# Side-chain changes in a nanobody against a bacterial PemK-like protein

A lysine on a strand of the target, a bacterial PemK-like protein, offered a binder several kinds of chemistry at once: a positive charge, a long hydrocarbon stem and backbone groups available for hydrogen bonding. Around it lay nonpolar strand residues, more basic side chains and a loop bearing an arginine.

Target sequence: MTTIQAGEFWVADIPFTSGEGSKKRPILVLWLDGNDLVAAVVTSAKPRTQTDVSLNDWVASGLRVASTVRLSRLDCLEQSLLLAKIGQVSESDAKRLKELWDLYVKPQF

Starting nanobody sequence: QLQLVESGGGLVQAGGSMRLSCAASRNIEGFWGGWHRQAPGKQRELVAKIVETRPDYADSVKGRFTISRDNTKNTVYLQMNSLKVEDTAVYYCAAFDWTNEDFYWGQGTQVTVSS

This is the structural model for those sequences.
């Protein structure tokens, strides 16, 4: 539990863009980068864009409510900002996330 | 606002048992609940969590620690058995309110395991 792994859901301390204060939000760890990691925001809102993915197995993943992963909302976070492990993504949802990533998450130039 | 107050810590001999309690100031049914610990000179680490009735544990404590929740008392417990010197730490209760997206910490309770 001291080691963070890709595919895990965590509550993270996300600073506001203003620089004052923060919000504690669920995130999905996408990959590790030294002492940092890259995460996608997790929200209870319904999907709004083609890079939003509704999780099918959110209960088994430890989330409390039906949740959407927003692949358009990526953050680079220090690992120390992760407060609490929620669980991990299912194999089925991971496959769906990877497919959508491969199709849409790329420069449009 | 939610206040979390830990109790039950103290000095215990290695191999012994201890139960920590975390009393919440209001109903925490449905919240993510957990216990963290911080040993001197180390980072705070998640030891056990419970979501509804499903517990999960750090590998270092599996089989020795049990987390539970009593919603009628707004209390989360950590039963610690077969204690080791390396379990010595300040133990913190934590909860996450999914609705308001607020994370709460208790003030901590010291657990000291003597050899």
């Amino acid at each position: 539990m001291t080691t963070i792994q890709a595919g895990e859901f965590w509550v993270a301390d996300i600073p506001f863009t203003s620089g004052e204060g923060s919000k504690k939000r669920p995130i999905l760890v996408l990959w590790l980068d030294g002492n940092d990691l890259v995460a996608a925001v997790v929200t209870s809102a319904k999907p709004r864009t083609q890079t939003d993915v509704s999780l099918n197995d959110w209960v088994a993943s430890g989330l409390r409510v039906a949740s959407t992963v927003r692949l358009s909302r990526l953050d680079c976070l220090e690992q120390s900002l992760l407060l609490a492990k929620i669980g991990q993504v299912s194999e089925s949802d991971a496959k769906r996330l990877k497919e959508l990533w491969d199709l849409y998450v790329k420069p449009q130039f | 606002q939610l206040q979390l107050v830990e109790s039950g810590g103290g000095l215990v001999q290695a191999g012994g048992s201890m139960r920590l309690s975390c009393a919440a100031s209001r109903n925490i049914e449905g919240f993510w609940g957990g216990w963290h610990r911080q040993a001197p000179g180390k980072q705070r680490e998640l030891v056990a969590k419970i979501v509804e009735t499903r517990p999960d544990y750090a590998d270092s404590v599996k089989g020795r620690f049990t987390i539970s929740r009593d919603n009628t008392k707004n209390t989360v417990y950590l039963q610690m058995n077969s204690l080791k010197v390396e379990d010595t730490a300040v133990y913190y209760c934590a909860a996450f309110d999914w609705t308001n997206e607020d994370f709460y910490w208790g003030q901590g309770t010291q657990v000291t395991v003597s050899s």

All structures and binding effects described here came from prediction rather than measurement. Residues were numbered sequentially along each chain, not by an antibody scheme, and each round changed the nanobody that was then the running best.

In the starting model, binder W32, H36 and K49 hydrogen-bonded to the backbone of target K85, L83 and I86, respectively. From CDR3, the third binding loop, the rings of F96, W98 and F103 rested against the target, while E101 formed salt bridges with target K23 and R25.

## Round 1: K49N

The change K49N was predicted to stabilize binding. In CDR2, the lysine had lain against target K85 and I86 and hydrogen-bonded to the I86 backbone. Asparagine bonded to the K85 backbone instead. Binder D56 gained a salt bridge with target K85, and framework residues E45 and L46 reached target M1 and W10, although binder G30 lost its hydrogen bond to target R64 and binder F96 left target P26.

A short, neutral amide probably suited this position because it could bond to the strand without placing a positive charge beside the target's lysine. K49N was carried forward.

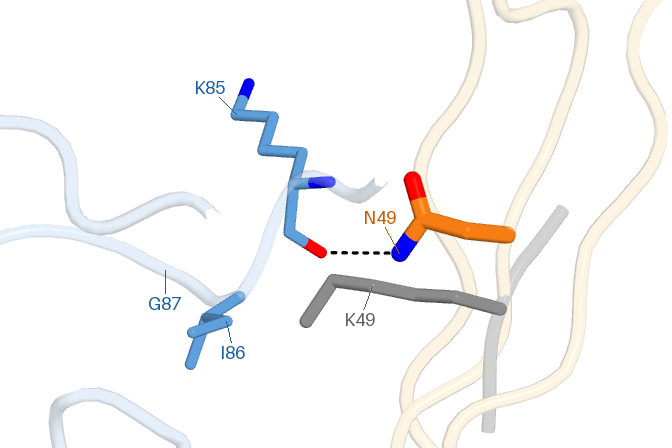
K49N near target K85, I86 and G87, with the old side chain in gray, the new one in orange and target residues in blue. Only one of the repeated predictions is pictured each time, with dashes for its possible hydrogen bonds; the text counts only contacts that most of the models share.

## Round 2: G30K

G30K was likely neutral for binding, according to the prediction. The CDR1 glycine had only grazed target R64, and lysine did no more, while binder W98 lost contact with target L63. A positive side chain presumably had little to offer an arginine, and the change was set aside.

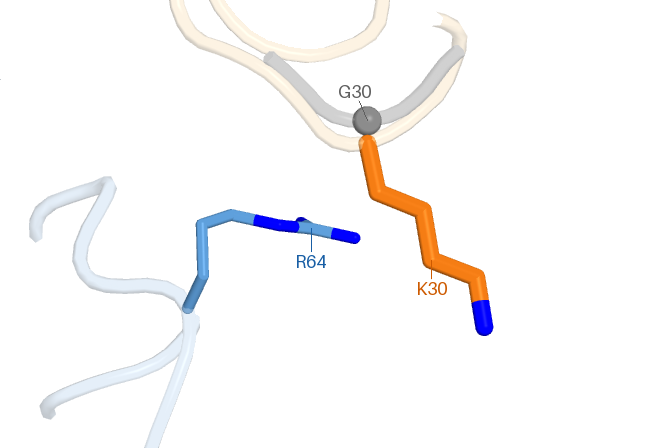
G30K beside target R64.

## Round 3: G33V and T99D

For the variant with G33V and T99D, predicted affinity rose above that of the running best. Neither position 33 in CDR1 nor position 99 in CDR3 held a steady target contact, before or after. Elsewhere, binder V51 settled against target I86, but the framework lost hydrogen bonds to target M1 and T2, and binder E52 lost its salt bridge with target R64.

These contacts did not readily explain the gain. Valine might have stiffened its loop, or aspartate might have complemented the basic site from a distance, but neither was tested alone. Both were carried forward.

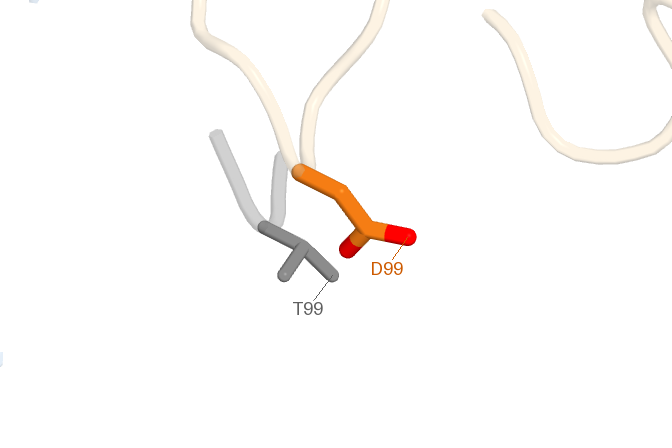
T99D, with no target residue near enough to be drawn.

## Round 4: F96D and W98S

For the binder carrying F96D and W98S, modelled association was strongly disfavored relative to the running best. In CDR3, F96 had covered target V11 and K24, and W98 had leaned on target V11, R64 and I86. The variant could not be placed reliably on the target, so its contacts were unknown. Trading large rings for small polar groups probably removed much of the buried surface, though the cost of each change could not be separated. Both rings stayed.

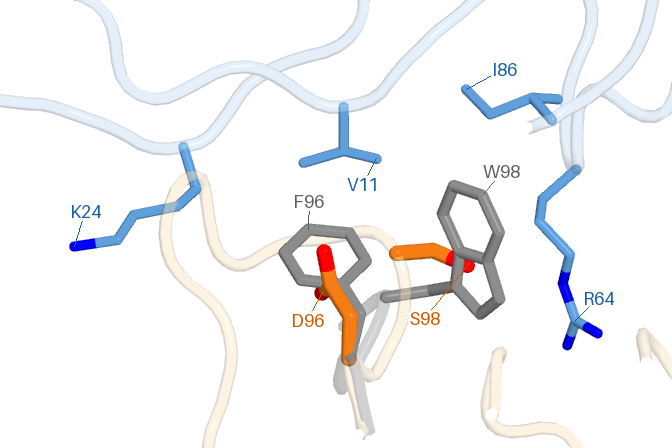
F96D and W98S laid onto the earlier design's pose, with target V11, K24, R64 and I86.

## Round 5: G30Y and F103L

The computed verdict on G30Y with F103L was strongly destabilizing for binding. Binder G30, whose backbone hydrogen bond to target R64 had returned in the running best, gave way to a tyrosine resting against that arginine. In CDR3, F103 had spanned target K24 and L83, whereas leucine reached only L83. The shorter reach was a plausible cause, but the pairing left the blame unresolved. Neither change was kept.

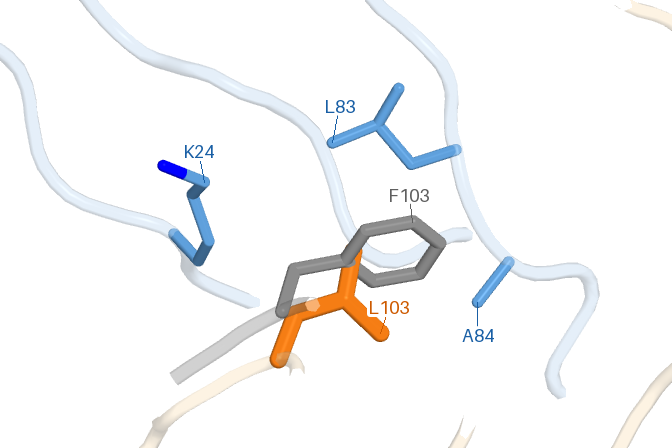
F103L with target K24, L83 and A84.

## Round 6: G30E

Relative to the running best, G30E was expected to be neutral for binding. Glutamate preserved the backbone hydrogen bond to target R64 and added a salt bridge with it. Charge pairs at a protein surface often barely repay the cost of shedding water and fixing flexible side chains, which may have been the case here. Glycine remained.

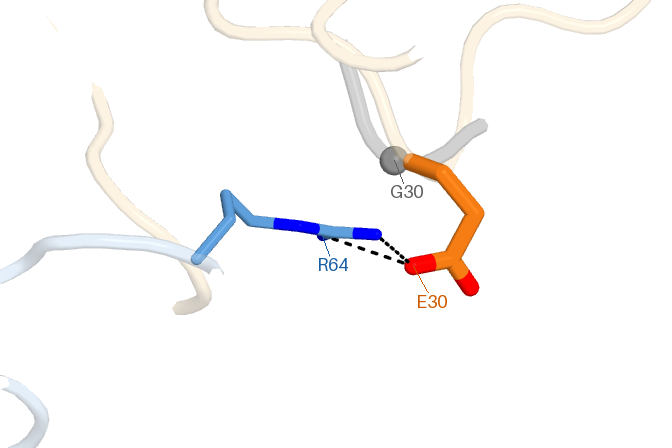
G30E next to target R64.

## Round 7: N49F and F103Y

With N49F and F103Y, predicted affinity fell. Phenylalanine at position 49 lay against target K85 but could not reproduce asparagine's hydrogen bond to its backbone. Tyrosine at position 103 stayed on target L83 and bonded to its backbone, while losing target K24. Binder H36 lost its own bond to target L83, and binder D56 its salt bridge with target K85, although binder E52 paired with target R64 again.

The larger side chains may together have disturbed the polar contacts along the strand. The pair was dropped.

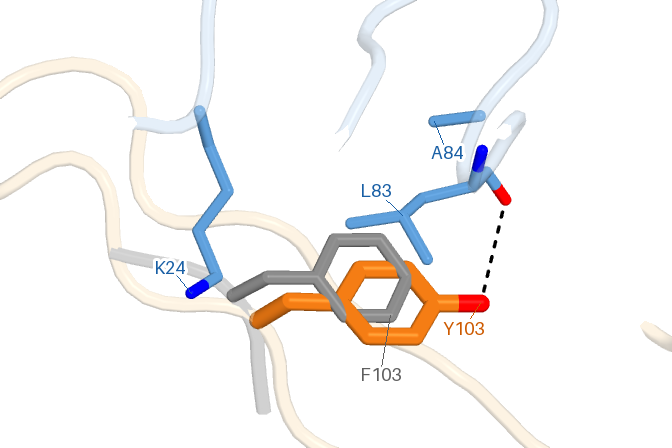
F103Y with target K24, L83 and A84.

## Round 8: W32Y

Association of the W32Y binder was predicted to be heavily disfavored relative to the running best. The CDR1 tryptophan had rested on target A84 and hydrogen-bonded to the backbone of target K85. Tyrosine kept the A84 contact but lost the bond, and the nanobody shifted on the target. That movement suggested that the rigid ring with its polar tip fitted poorly in the original arrangement. The change was not kept.

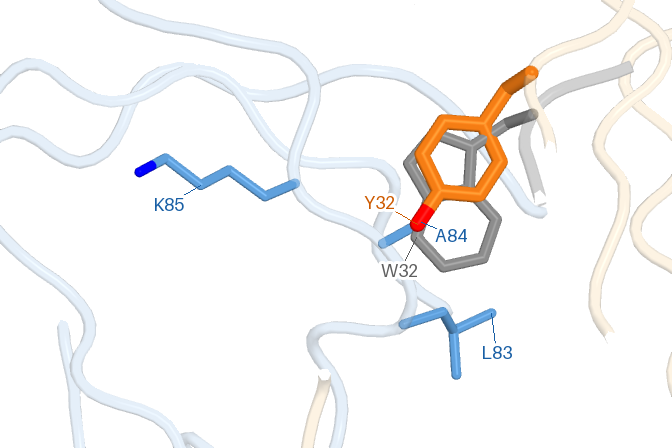
W32Y beside target L83, A84 and K85.

## Round 9: W32Y and E52G

Together, W32Y and E52G were computed to be strongly destabilizing for binding. Tyrosine again touched target A84 without bonding to target K85, and binder L46 also lost contact with that lysine. Position 52 in CDR2 had no lasting target contact as either residue. Since W32Y alone had brought a large predicted loss, it probably sufficed to explain this one. The running best stood.

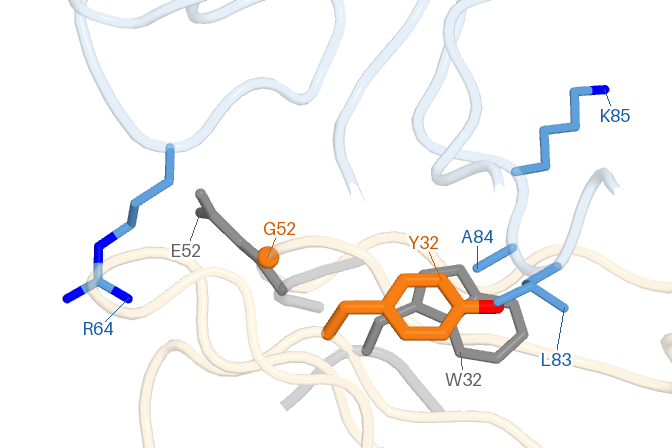
W32Y and E52G with target R64, L83, A84 and K85.

## Round 10: E52I

E52I was predicted to be neutral for binding relative to the running best. Neither glutamate nor isoleucine engaged the target consistently in this comparison. The glutamate's salt bridge with target R64 had come and gone between models, and this result suggested that it contributed little. E52 was retained.

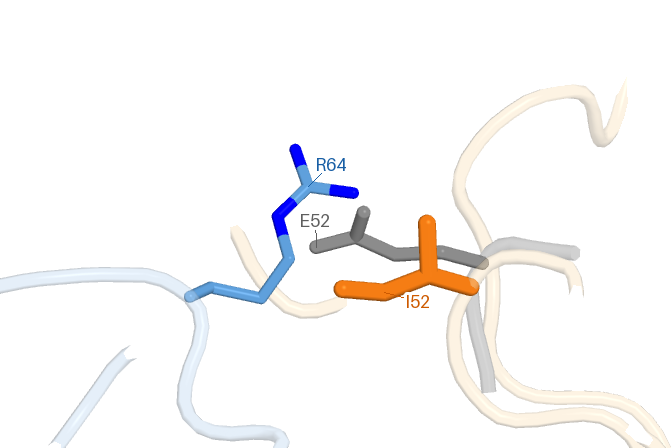
E52I near target R64.

## Round 11: W32L

For the W32L variant, computed affinity rose. Leucine kept the contact with target A84 and gave up the hydrogen bond to the backbone of target K85. Binder A58 and W98 gained contacts with target M1 and L63, respectively, while binder L46 left target K85.

Leucine and tyrosine had both forfeited the same hydrogen bond, with opposite outcomes, so that loss alone could not explain round 8. Shape was the likelier distinction: a compact nonpolar side chain may have let the surrounding interface seat better. W32L was carried forward.

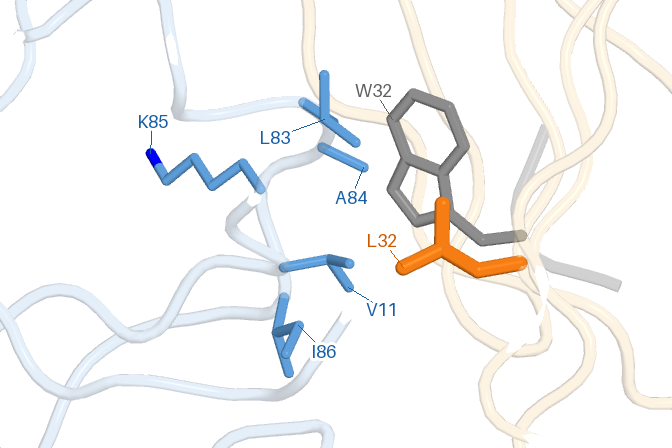
W32L among target V11, L83, A84, K85 and I86.

## Round 12: D56G and E101N

For the binder carrying D56G and E101N, predicted association was far less favorable than for the running best. D56 in CDR2 had lain against target K85 and formed a salt bridge with it, and glycine did neither. E101 in CDR3 had paired with target K23, whereas asparagine merely brushed target K24 and P26. Binder A58 also lost target M1.

Removing acidic partners from a lysine-rich site probably weakened charge complementarity, though the share of each change was unknown. Both acids stayed.

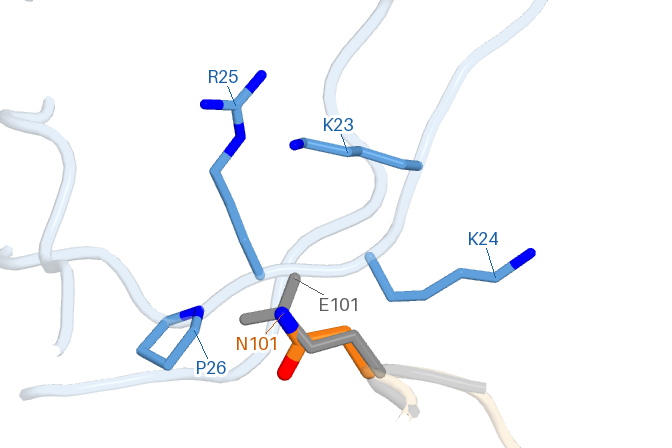
E101N with target K23, K24, R25 and P26.

## Round 13: W98H

The modelled verdict on W98H was destabilizing for binding. Tryptophan had stretched across target L63, R64 and I86, but histidine touched only R64. Binder L32 picked up a contact with target I86, apparently without making up the difference. The smaller, more polar ring seemed unable to bridge the target's loop and strand, and W98 was kept.

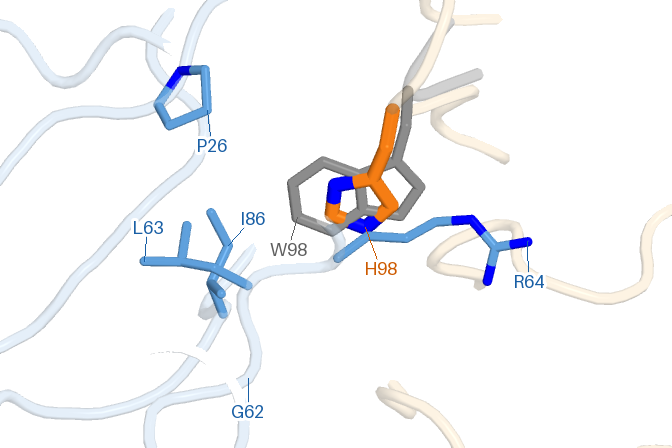
W98H among target P26, G62, L63, R64 and I86.

## Round 14: G30Y and R54N

G30Y with R54N was expected to be neutral for binding. Tyrosine rested against target R64, which glycine had only skimmed. In CDR2, R54 had hydrogen-bonded to the backbone of target I86, and asparagine found no steady partner. Either both effects were small or they cancelled, and neither change was adopted. The tolerance of G30Y here pointed toward F103L as the main liability in round 5, without proving it.

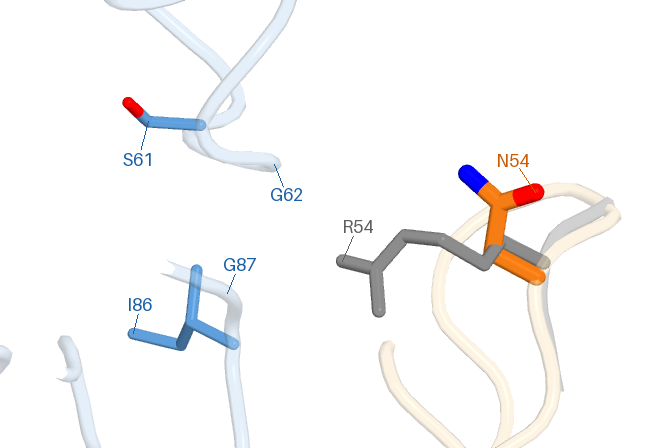
R54N with target S61, G62, I86 and G87.

## Round 15: N49K

For N49K, which restored the starting residue, predicted affinity fell. Asparagine had touched target A84 and bonded to the backbone of target K85. Lysine instead lay against target I86 and bonded to its backbone, and the nanobody moved. Binder V51, R54 and F96 gained contacts with target R64, V59 and P26, but binder L32 lost target A84 and binder H36 lost its hold on target L83. The longer side chain appeared to favor a poorer alignment along the strand, consistent with round 1. N49 stayed.

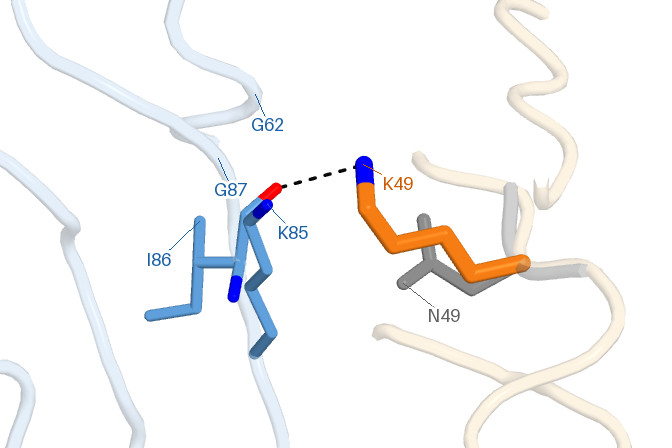
N49K with target G62, K85, I86 and G87, the old binder laid onto the new pose.

## Round 16: N49G

For the binder carrying N49G, computed association was disfavored relative to the running best. Glycine lost both the contact with target A84 and the bond to the backbone of target K85. Binder L32 reached target I86, and binder E45 replaced A58 against target M1. Asparagine therefore seemed to contribute something of its own beyond avoiding lysine's bulk and charge, and it was retained.

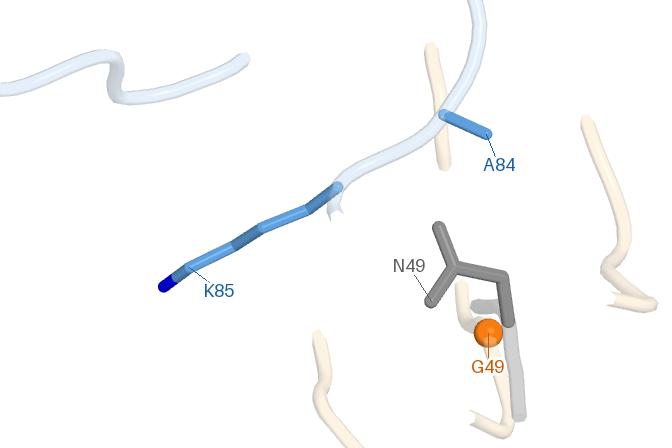
N49G beside target A84 and K85.

## The design with W32L, G33V, K49N and T99D

The best design overall was the running best from round 11, carrying W32L, G33V, K49N and T99D. It was predicted to bind far better than the starting nanobody, and its interface was modelled with confidence.

Final sequence: QLQLVESGGGLVQAGGSMRLSCAASRNIEGFLVGWHRQAPGKQRELVANIVETRPDYADSVKGRFTISRDNTKNTVYLQMNSLKVEDTAVYYCAAFDWDNEDFYWGQGTQVTVSS

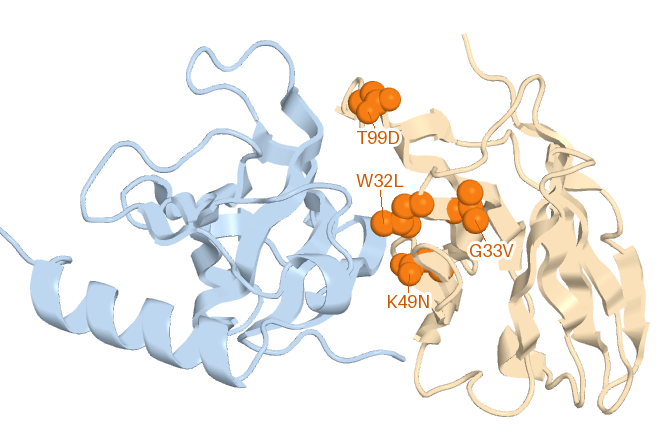
The whole final complex, with the target in pale blue, the binder in pale orange and the side chains that differ from the start as orange spheres.

## What the predictions favored against this target

Along the target strand from L83 to I86, the predictions favored compact side chains and hydrogen bonds to the backbone. Binder position 49 did best with asparagine, ahead of lysine, glycine and, in a paired change, phenylalanine. Position 32 did best with leucine against target A84, and tyrosine there was strongly disfavored. Framework H36 bonded to the same strand but was never varied.

In CDR3, the models favored large aromatic rings: F96 on target V11 and K24, W98 across target L63, R64 and I86, and F103 on target V11, K24 and L83. Every variant with smaller or more polar residues at these positions fared worse, although only W98 was changed alone. The models also favored keeping binder D56 and E101 as acidic partners for target K85 and K23, and preferred binder V33 and D99 as a pair despite their lack of direct contacts.

Binder positions 30 and 52 offered little predicted gain, even with an added salt bridge to target R64. The changes to avoid were those that shrank the aromatic surface, removed the acidic partners of the target's lysines or displaced the nanobody from its alignment along the strand.